# Editing a minibinder against Yersinia alpha-related fimbriae minor subunit 1

Target sequence: MMKKTLLSIMTMAVLASSTVAHSAVEEVSIPVEADVLPVVGIVDVTTGLPLTQVTKLVKDPASLEHAVTMGVVLLTNGHQKADVKIKNPLVLANATMGEELITKDITLAGKALTTQNTEFDAGDINIPQELTIVVEEMAGGAKVGTYTGNLELTVESKP

Starting binder, 75 residues: SKSRELYKKFLDILDDPNMSKEEKKKKAEEIIKEAKDYIDDFYKSFLFPGSPFAIQFMKENYINMYKDLLEKALQ

The site on this fimbrial subunit is mostly loops, with a few strand residues. Target Leu37, Val45, Val73, Ile127 and Pro128 offer nonpolar surface, Thr46 and Gln80 offer hydrogen bonds, and acidic Asp121 and Asp124 lie near Lys111. The binder meets them with three helices and a loop.

All structures and binding outcomes here are computed, not measured. Each step edits the incumbent, the best design so far, and is compared with it. Edited residues always belong to the binder.

## Step 1: Ser3→Trp + Met58→Glu + Asp68→Leu

Ser3, in helix 1, hydrogen-bonds to the target's Gly123 backbone. In helix 3, Met58 rests on target Val45, Gly48 and Val73, while Asp68 grazes Gly78. The variant ranks far worse and is dropped. It yields no reliable pose. Burying a charge among valines is a plausible cause, though the edits are not separated.

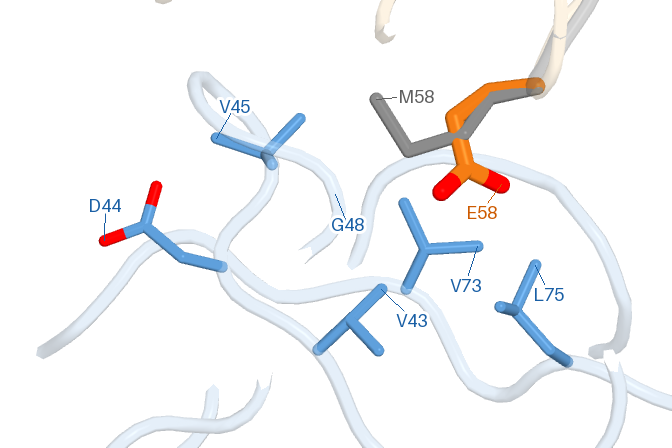
Met58→Glu overlaid on the incumbent's pose near target Val45, Gly48 and Val73, with the old side chain gray, the new one orange and target residues blue. Each close-up shows one of several predicted models, with close polar atoms joined by dashes; the text follows the consensus of the predictions, so the two can differ.

## Step 2: Arg4→Lys + Phe42→Leu + Ile55→Glu + Leu69→Asn

Arg4 forms salt bridges with target Asp121 and Asp124. Phe42, in helix 2, contacts target Pro128, Ile55 brushes Val45, and Leu69 meets Gln80. Predicted binding is essentially unchanged, so the incumbent stays. Lys4 keeps the Asp121 bridge, Leu42 adds target Ile127, and Glu55 and Asn69 make no lasting contact. These positions may be tolerant, or the effects may cancel.

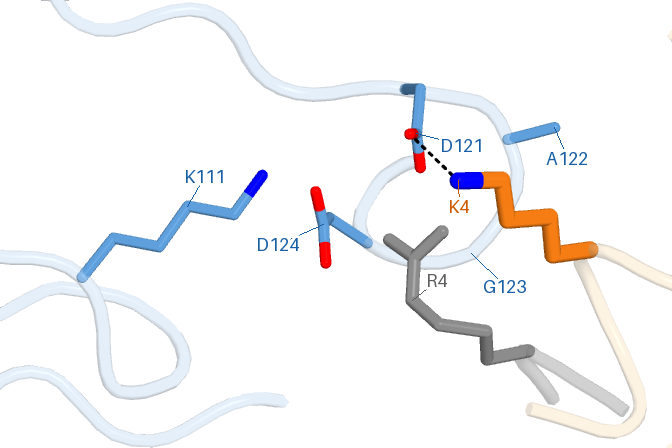
Arg4→Lys beside target Lys111, Asp121 and Asp124.

## Step 3: Phe46→Lys

Binder Phe46, in helix 2, lies against target Val45 and Thr46. The variant ranks higher and becomes the incumbent. Lys46 itself has no stable partner, but binder Phe42, Phe48 and Phe53 gain target Val45, Thr46 and Leu37, respectively. The neighbours may settle more easily, although other contacts disappear and the gain is not clearly explained.

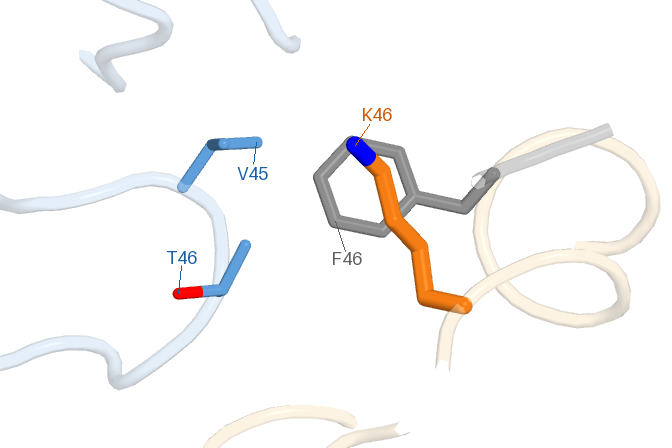
Phe46→Lys beside target Val45 and Thr46.

## Step 4: Ala54→Phe

Ala54, in helix 3, touches target Leu37. The edit is inferior by the score and is discarded. The ring adds target Val43, Thr47, Gly48 and Val73, while binder Phe42 loses Val45 and Arg4 loses its Asp121 bridge. Fitting the ring into this background may disturb the rest of the interface.

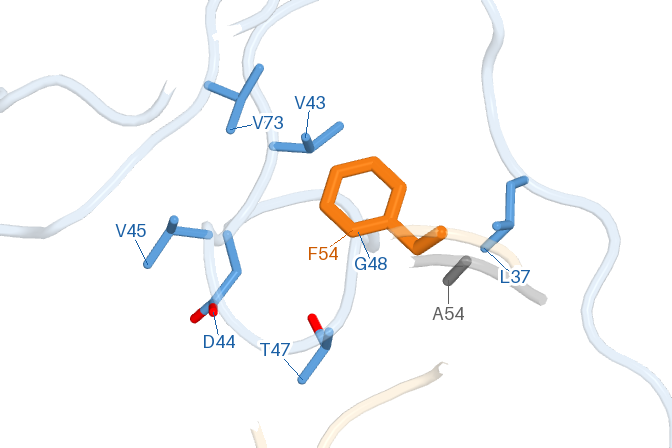
Ala54→Phe among target Leu37, Val43, Thr47 and Val73.

## Step 5: Ser51→Asn + Phe57→Leu

Loop residue Ser51 currently has no lasting contact, and Phe57 in helix 3 covers target Leu37 and Val39. Predicted binding is improved, and both edits are kept. Asn51 makes a backbone-to-backbone hydrogen bond with target Thr46 and leans on Thr47, while Leu57 only skims Leu37. A better-seated loop may be responsible, but neither edit is tested alone.

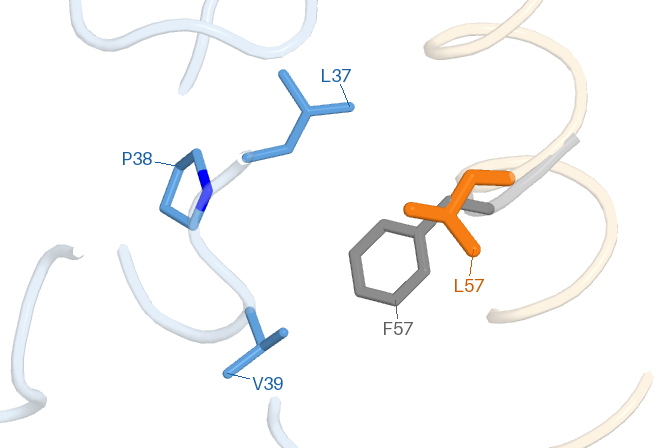
Phe57→Leu beside target Leu37, Pro38 and Val39.

## Step 6: Phe42→Leu + Tyr43→Leu + Met58→Ile + Met65→Val

Phe42 and Tyr43 share target Pro128, and Tyr43 also bonds to the Val45 backbone. Met58 spans target Val45, Gly48, Val73 and Leu75, and Met65 reaches Gln80, Ala122 and Ile125. This combination ranks lower and is set aside. Leu42 gains target Ile127, but Leu43 loses the hydrogen bond, Ile58 keeps only Val73, and Val65 only Gln80. The shorter side chains probably give up too much reach.

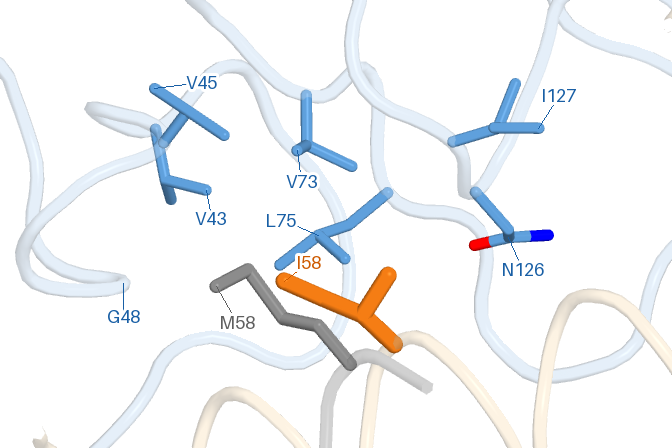
Met58→Ile near target Val45, Gly48, Val73 and Leu75.

## Step 7: Ser3→Val + Arg4→Lys + Lys46→Ile + Asn51→Glu

Ser3 hydrogen-bonds to target Gly123 and Gln129, and Arg4 engages Ala109 and Asp124. Lys46 is free, while Asn51 holds target Thr46 and Thr47. Predicted binding is sharply reduced, and the incumbent stands. No dependable pose emerges. Disturbing polar contacts in both helix 1 and the loop could account for this.

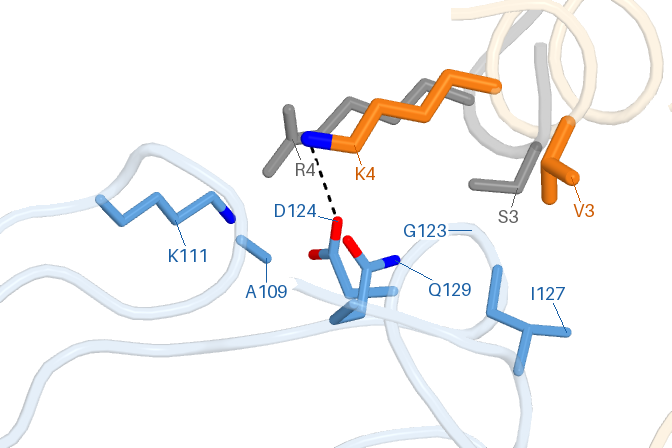
Arg4→Lys and Ser3→Val near target Ala109, Gly123, Asp124 and Gln129.

## Step 8: Ala28→Gly + Phe42→Ala + Met58→Ala

Ala28, in helix 2, makes no lasting target contact. Phe42 touches target Pro128, and Met58 covers the patch around Val73. The variant is far inferior by the score and is rejected. Its placement is uncertain. Alanine at 58 may leave that patch uncovered, and glycine may loosen the helix.

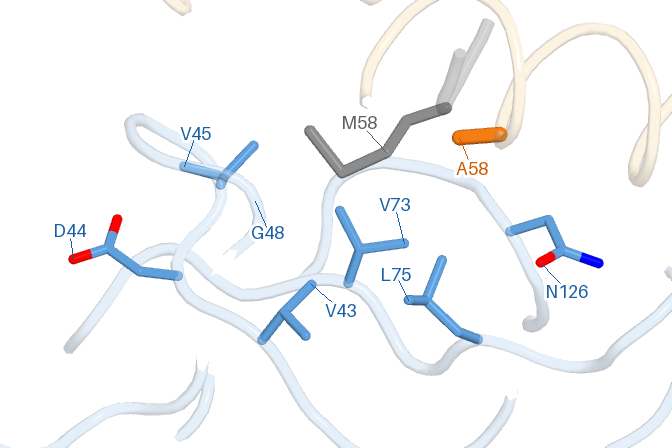
Met58→Ala near target Val45, Val73 and Leu75.

## Step 9: Tyr7→Asn + Ile39→Phe + Asn51→Arg + Met65→His

Tyr7, in helix 1, lies along target Asp121 to Gly123, and Ile39, in helix 2, meets Ile127 and Pro128. Asn51 bonds to target Thr46, and Met65 contacts Gln80, Ala122 and Ile125. The result ranks much lower and is not kept. Without a trustworthy pose, the loss of the ring at 7 is just one candidate cause.

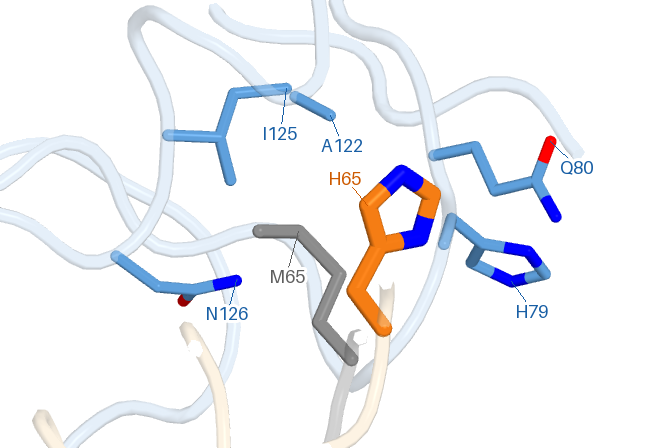
Met65→His near target Gln80, Ala122 and Ile125.

## Step 10: Lys46→Tyr + Ala54→Phe + Tyr66→Phe

Neither Lys46 nor helix 3's Tyr66 has a steady target partner, and Ala54 touches target Leu37. The trio is superior by the score and becomes the incumbent.

The pose shifts. Tyr46 contacts target Val45 and Thr46 and hydrogen-bonds to the Gly71 backbone. Phe54 covers target Val45, Thr47, Gly48 and Val73, while Phe66 stays clear. Since Phe54 alone ranked lower in step 4, its value seems to depend on context, perhaps on two rings sharing Val45 in the new pose.

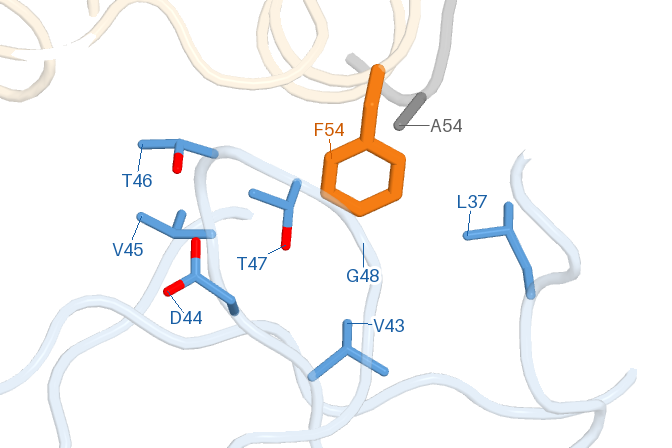
Ala54→Phe among target Leu37, Val45, Thr47 and Gly48.

## Step 11: Tyr46→Arg + Phe54→His

Both rings rest on target Val45, and Tyr46 also bonds to Gly71. The variant ranks far worse, so the rings stay. The model cannot place it reliably. Charged and polar replacements probably suit this nonpolar patch poorly when introduced together.

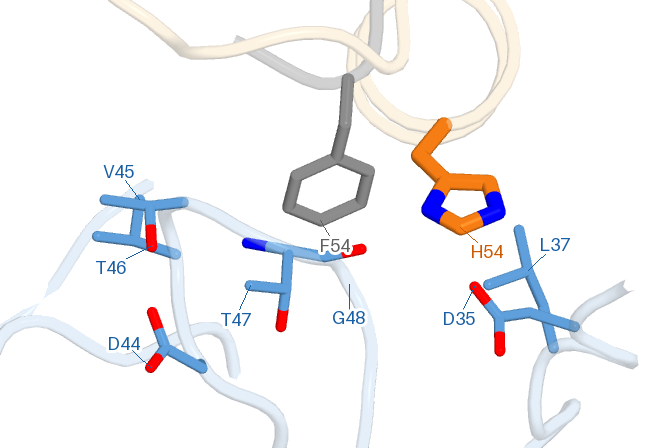
Phe54→His near target Leu37, Val45 and Thr47.

## Step 12: Arg4→Lys + Ile39→Leu

Arg4 bridges target Asp121 and Asp124, close to Lys111, and Ile39 contacts Pro128. Predicted binding is reduced, and the pair is dropped. Lys4 keeps only the Asp124 bridge, and Leu39 hardly reaches Pro128. Arginine's broad charged group may serve two aspartates better, although lysine was tolerated in step 2's combination.

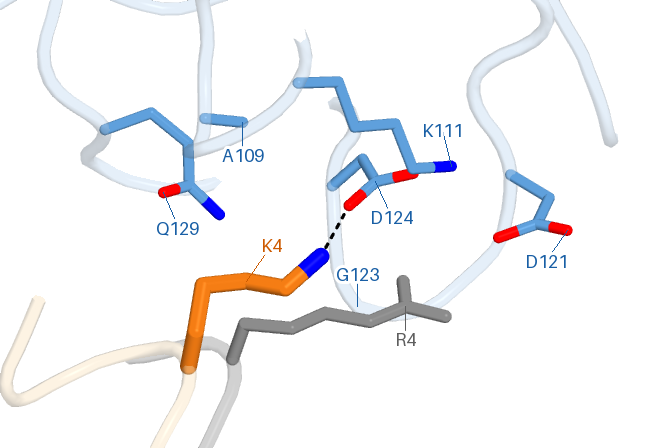
Arg4→Lys near target Lys111, Asp121 and Asp124.

## Step 13: Ser3→Leu + Tyr43→Ala

Ser3 now only brushes target Ile127 to Gln129. Tyr43 bonds to the target's Val45 backbone and contacts Val45, Thr46 and Pro128. The design ranks far lower and is discarded. No credible pose is found. Removing a ring that spans two target loops is the likelier cause, though Leu3 may contribute.

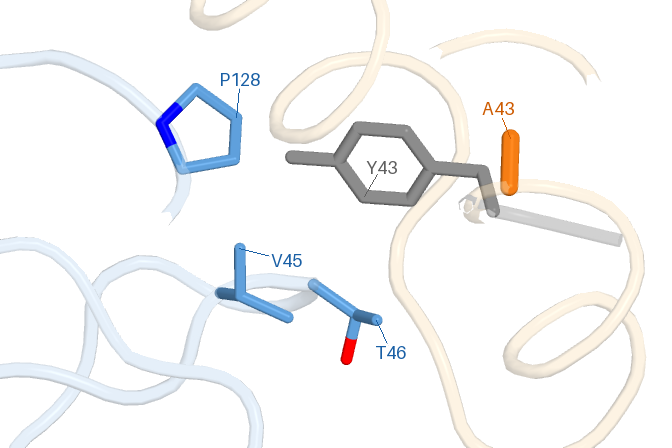
Tyr43→Ala overlaid on the incumbent's pose beside target Val45, Thr46 and Pro128.

## Step 14: Ile39→Glu + Phe42→Met + Phe48→Tyr + Asn51→Ser

Ile39 touches target Pro128, and Phe42 touches Val45, Pro128 and Glu130. In the binder's loop, Phe48 is free and Asn51 holds target Thr46 and Thr47. Predicted binding is greatly reduced, leaving the incumbent in place.

In a shifted pose, Glu39 meets target Ile127, Met42 keeps only Pro128, Tyr48 grazes Thr46, and Ser51 retains the backbone bond. Binder Tyr43 and Tyr46 lose their hydrogen bonds. Placing an acid against nonpolar Ile127 may be part of the cost.

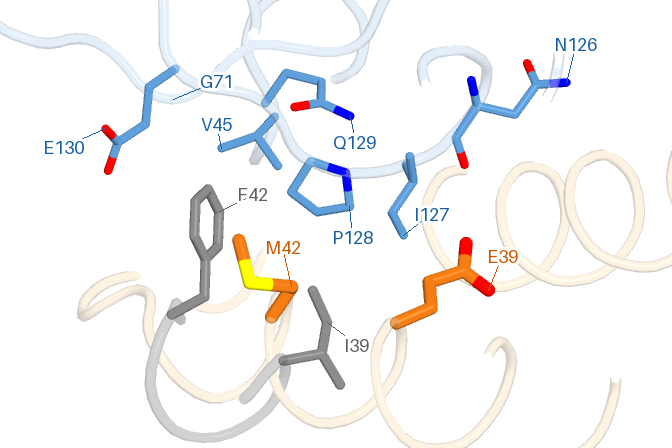
Phe42→Met and Ile39→Glu near target Ile127, Pro128 and Glu130.

## Step 15: Arg4→Thr + Tyr7→Trp + Phe42→Tyr + Gly50→Asp

Arg4 pairs with the two target aspartates, Tyr7 rests on Gly123, Phe42 spans Val45, Pro128 and Glu130, and loop residue Gly50 skims Thr46 and Thr47. The variant is much inferior by the score and is not adopted.

The binder moves. Trp7 meets target Gln80 and Ala122, Tyr42 keeps only Pro128, and Asp50 bonds to the Thr46 backbone. Thr4 forms no salt bridge, a loss the new contacts may not offset.

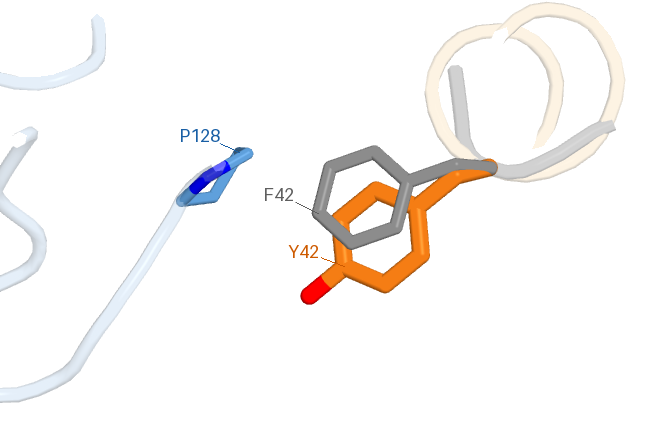
Phe42→Tyr beside target Pro128, with the old binder overlaid on the new pose.

## Step 16: Arg4→Lys + Phe54→Leu + Ile55→Val + Tyr62→Trp

Arg4 holds its salt bridges. In helix 3, Phe54 covers the target's Val45 patch, Ile55 touches Thr46, and Tyr62 meets Ile127. This set ranks much worse and is rejected. Its pose is unresolved. Leucine may underfill the patch or tryptophan may crowd Ile127, but neither is isolated.

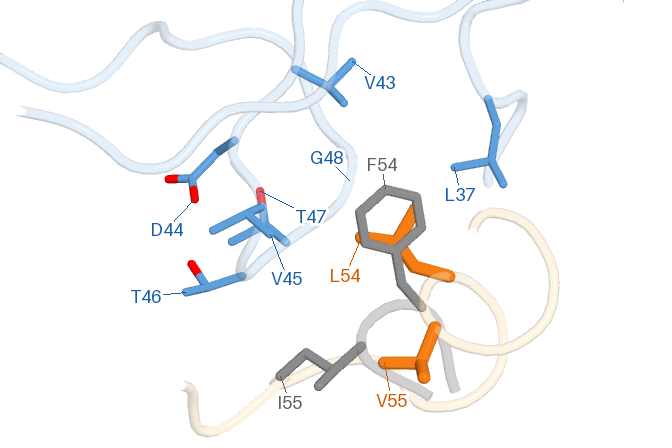
Phe54→Leu and Ile55→Val near target Val45, Thr46 and Thr47.

## Step 17: Tyr46→Val

Tyr46 contacts target Val45 and Thr46 and bonds to the Gly71 backbone. Predicted binding is strongly reduced, so tyrosine stays. Val46 reaches only target Thr46, and binder Phe42 and Tyr43 each lose a contact. This pose appears to depend on tyrosine's reach, whereas the earlier one did well with an unengaged lysine.

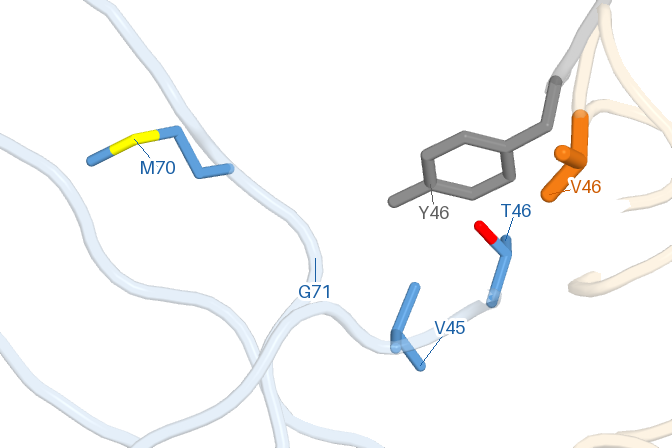
Tyr46→Val near target Val45, Thr46 and Gly71.

## Step 18: Tyr7→Phe + Ile39→Val + Phe42→Ala + Met65→Asn

Tyr7 touches target Gly123, Ile39 touches Pro128, Phe42 spans Val45, Pro128 and Glu130, and Met65 meets Ile127. The variant ranks better, and all four edits carry forward.

The pose shifts again. Phe7 lies along target Asp121 to Gly123, Val39 brushes Ile127, and Ala42 still touches Pro128. Asn65 hydrogen-bonds to target Gln80 and the His79 backbone. Less bulk in helix 2 may let the amide reach this polar loop, though the credit is shared.

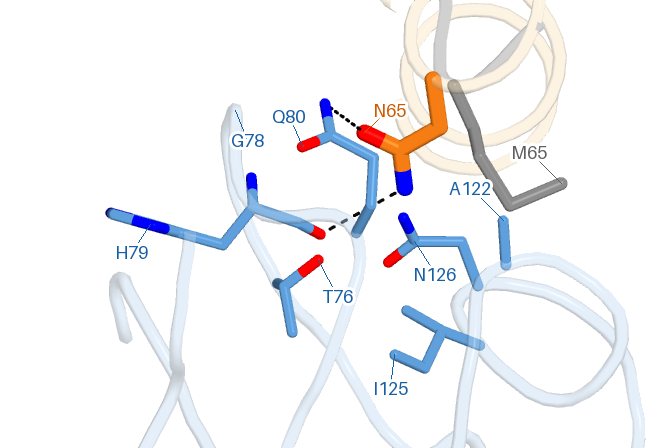
Met65→Asn near target His79 and Gln80, with the old binder overlaid on the new pose.

## Step 19: Tyr62→Leu

Tyr62 lies against target Ile127. The edit ranks lower and is dropped. Leu62 contacts target Asn126 and Ile127, but binder Tyr43 loses Val73, Ile127 and its bond to the Asn126 backbone. Tyr62 may therefore help to position Tyr43.

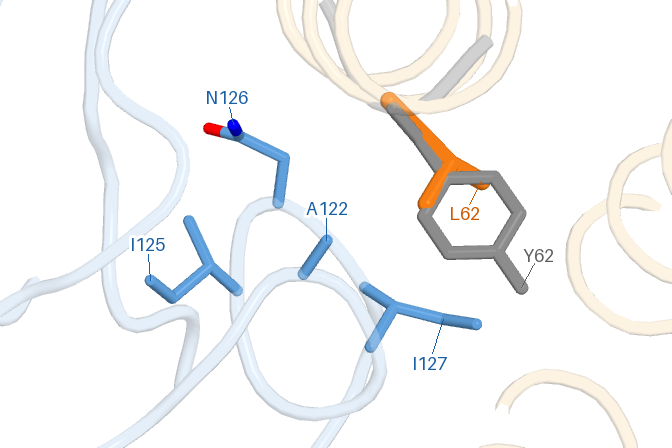
Tyr62→Leu beside target Asn126 and Ile127.

## The final design

The best design comes from step 18. It ranks far higher than the start, and its interface is predicted with confidence.

Final binder sequence: SKSRELFKKFLDILDDPNMSKEEKKKKAEEIIKEAKDYVDDAYKSYLFPGNPFFIQLMKENYINNFKDLLEKALQ

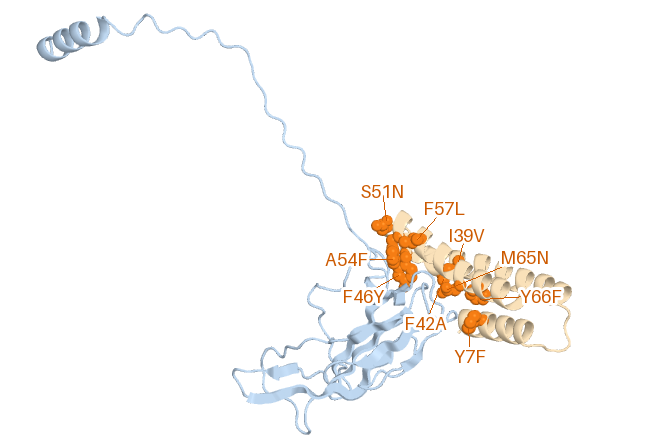
The final complex, with the target pale blue, the binder pale orange and side chains that differ from the start as orange spheres.

## What this target wants from a binder

The predictions favor aromatic cover over the target's nonpolar centre. Binder Tyr46 lies on target Val45 and Pro128, Tyr43 spans Val73, Ile127 and Pro128, and Tyr62 meets Ile127. Phe54, in the right context, covers the surface from Leu37 to Val73, with flexible Met58 alongside on Val73 and Leu75. Single edits support the tyrosines at 46 and 62, while the other preferences are inferred from combinations.

Around this centre, the predictions favor polar partners: binder Ser3 for the target's Gly123 backbone, Arg4 for Asp124, Asn51 for the Thr46 backbone, Asn61 for the Thr76 backbone, and Asn65 for His79 and Gln80. A ring at binder position 7 suits target Asp121 to Gly123, and positions 39, 42 and 57 can be smaller than they began.

In the final arrangement, the predictions argue against shrinking binder positions 43, 46, 54, 58 or 62, placing charge on the nonpolar centre, or removing the positive charge at position 4. More contact alone does not ensure a higher rank, so each edit is best judged with its neighbours.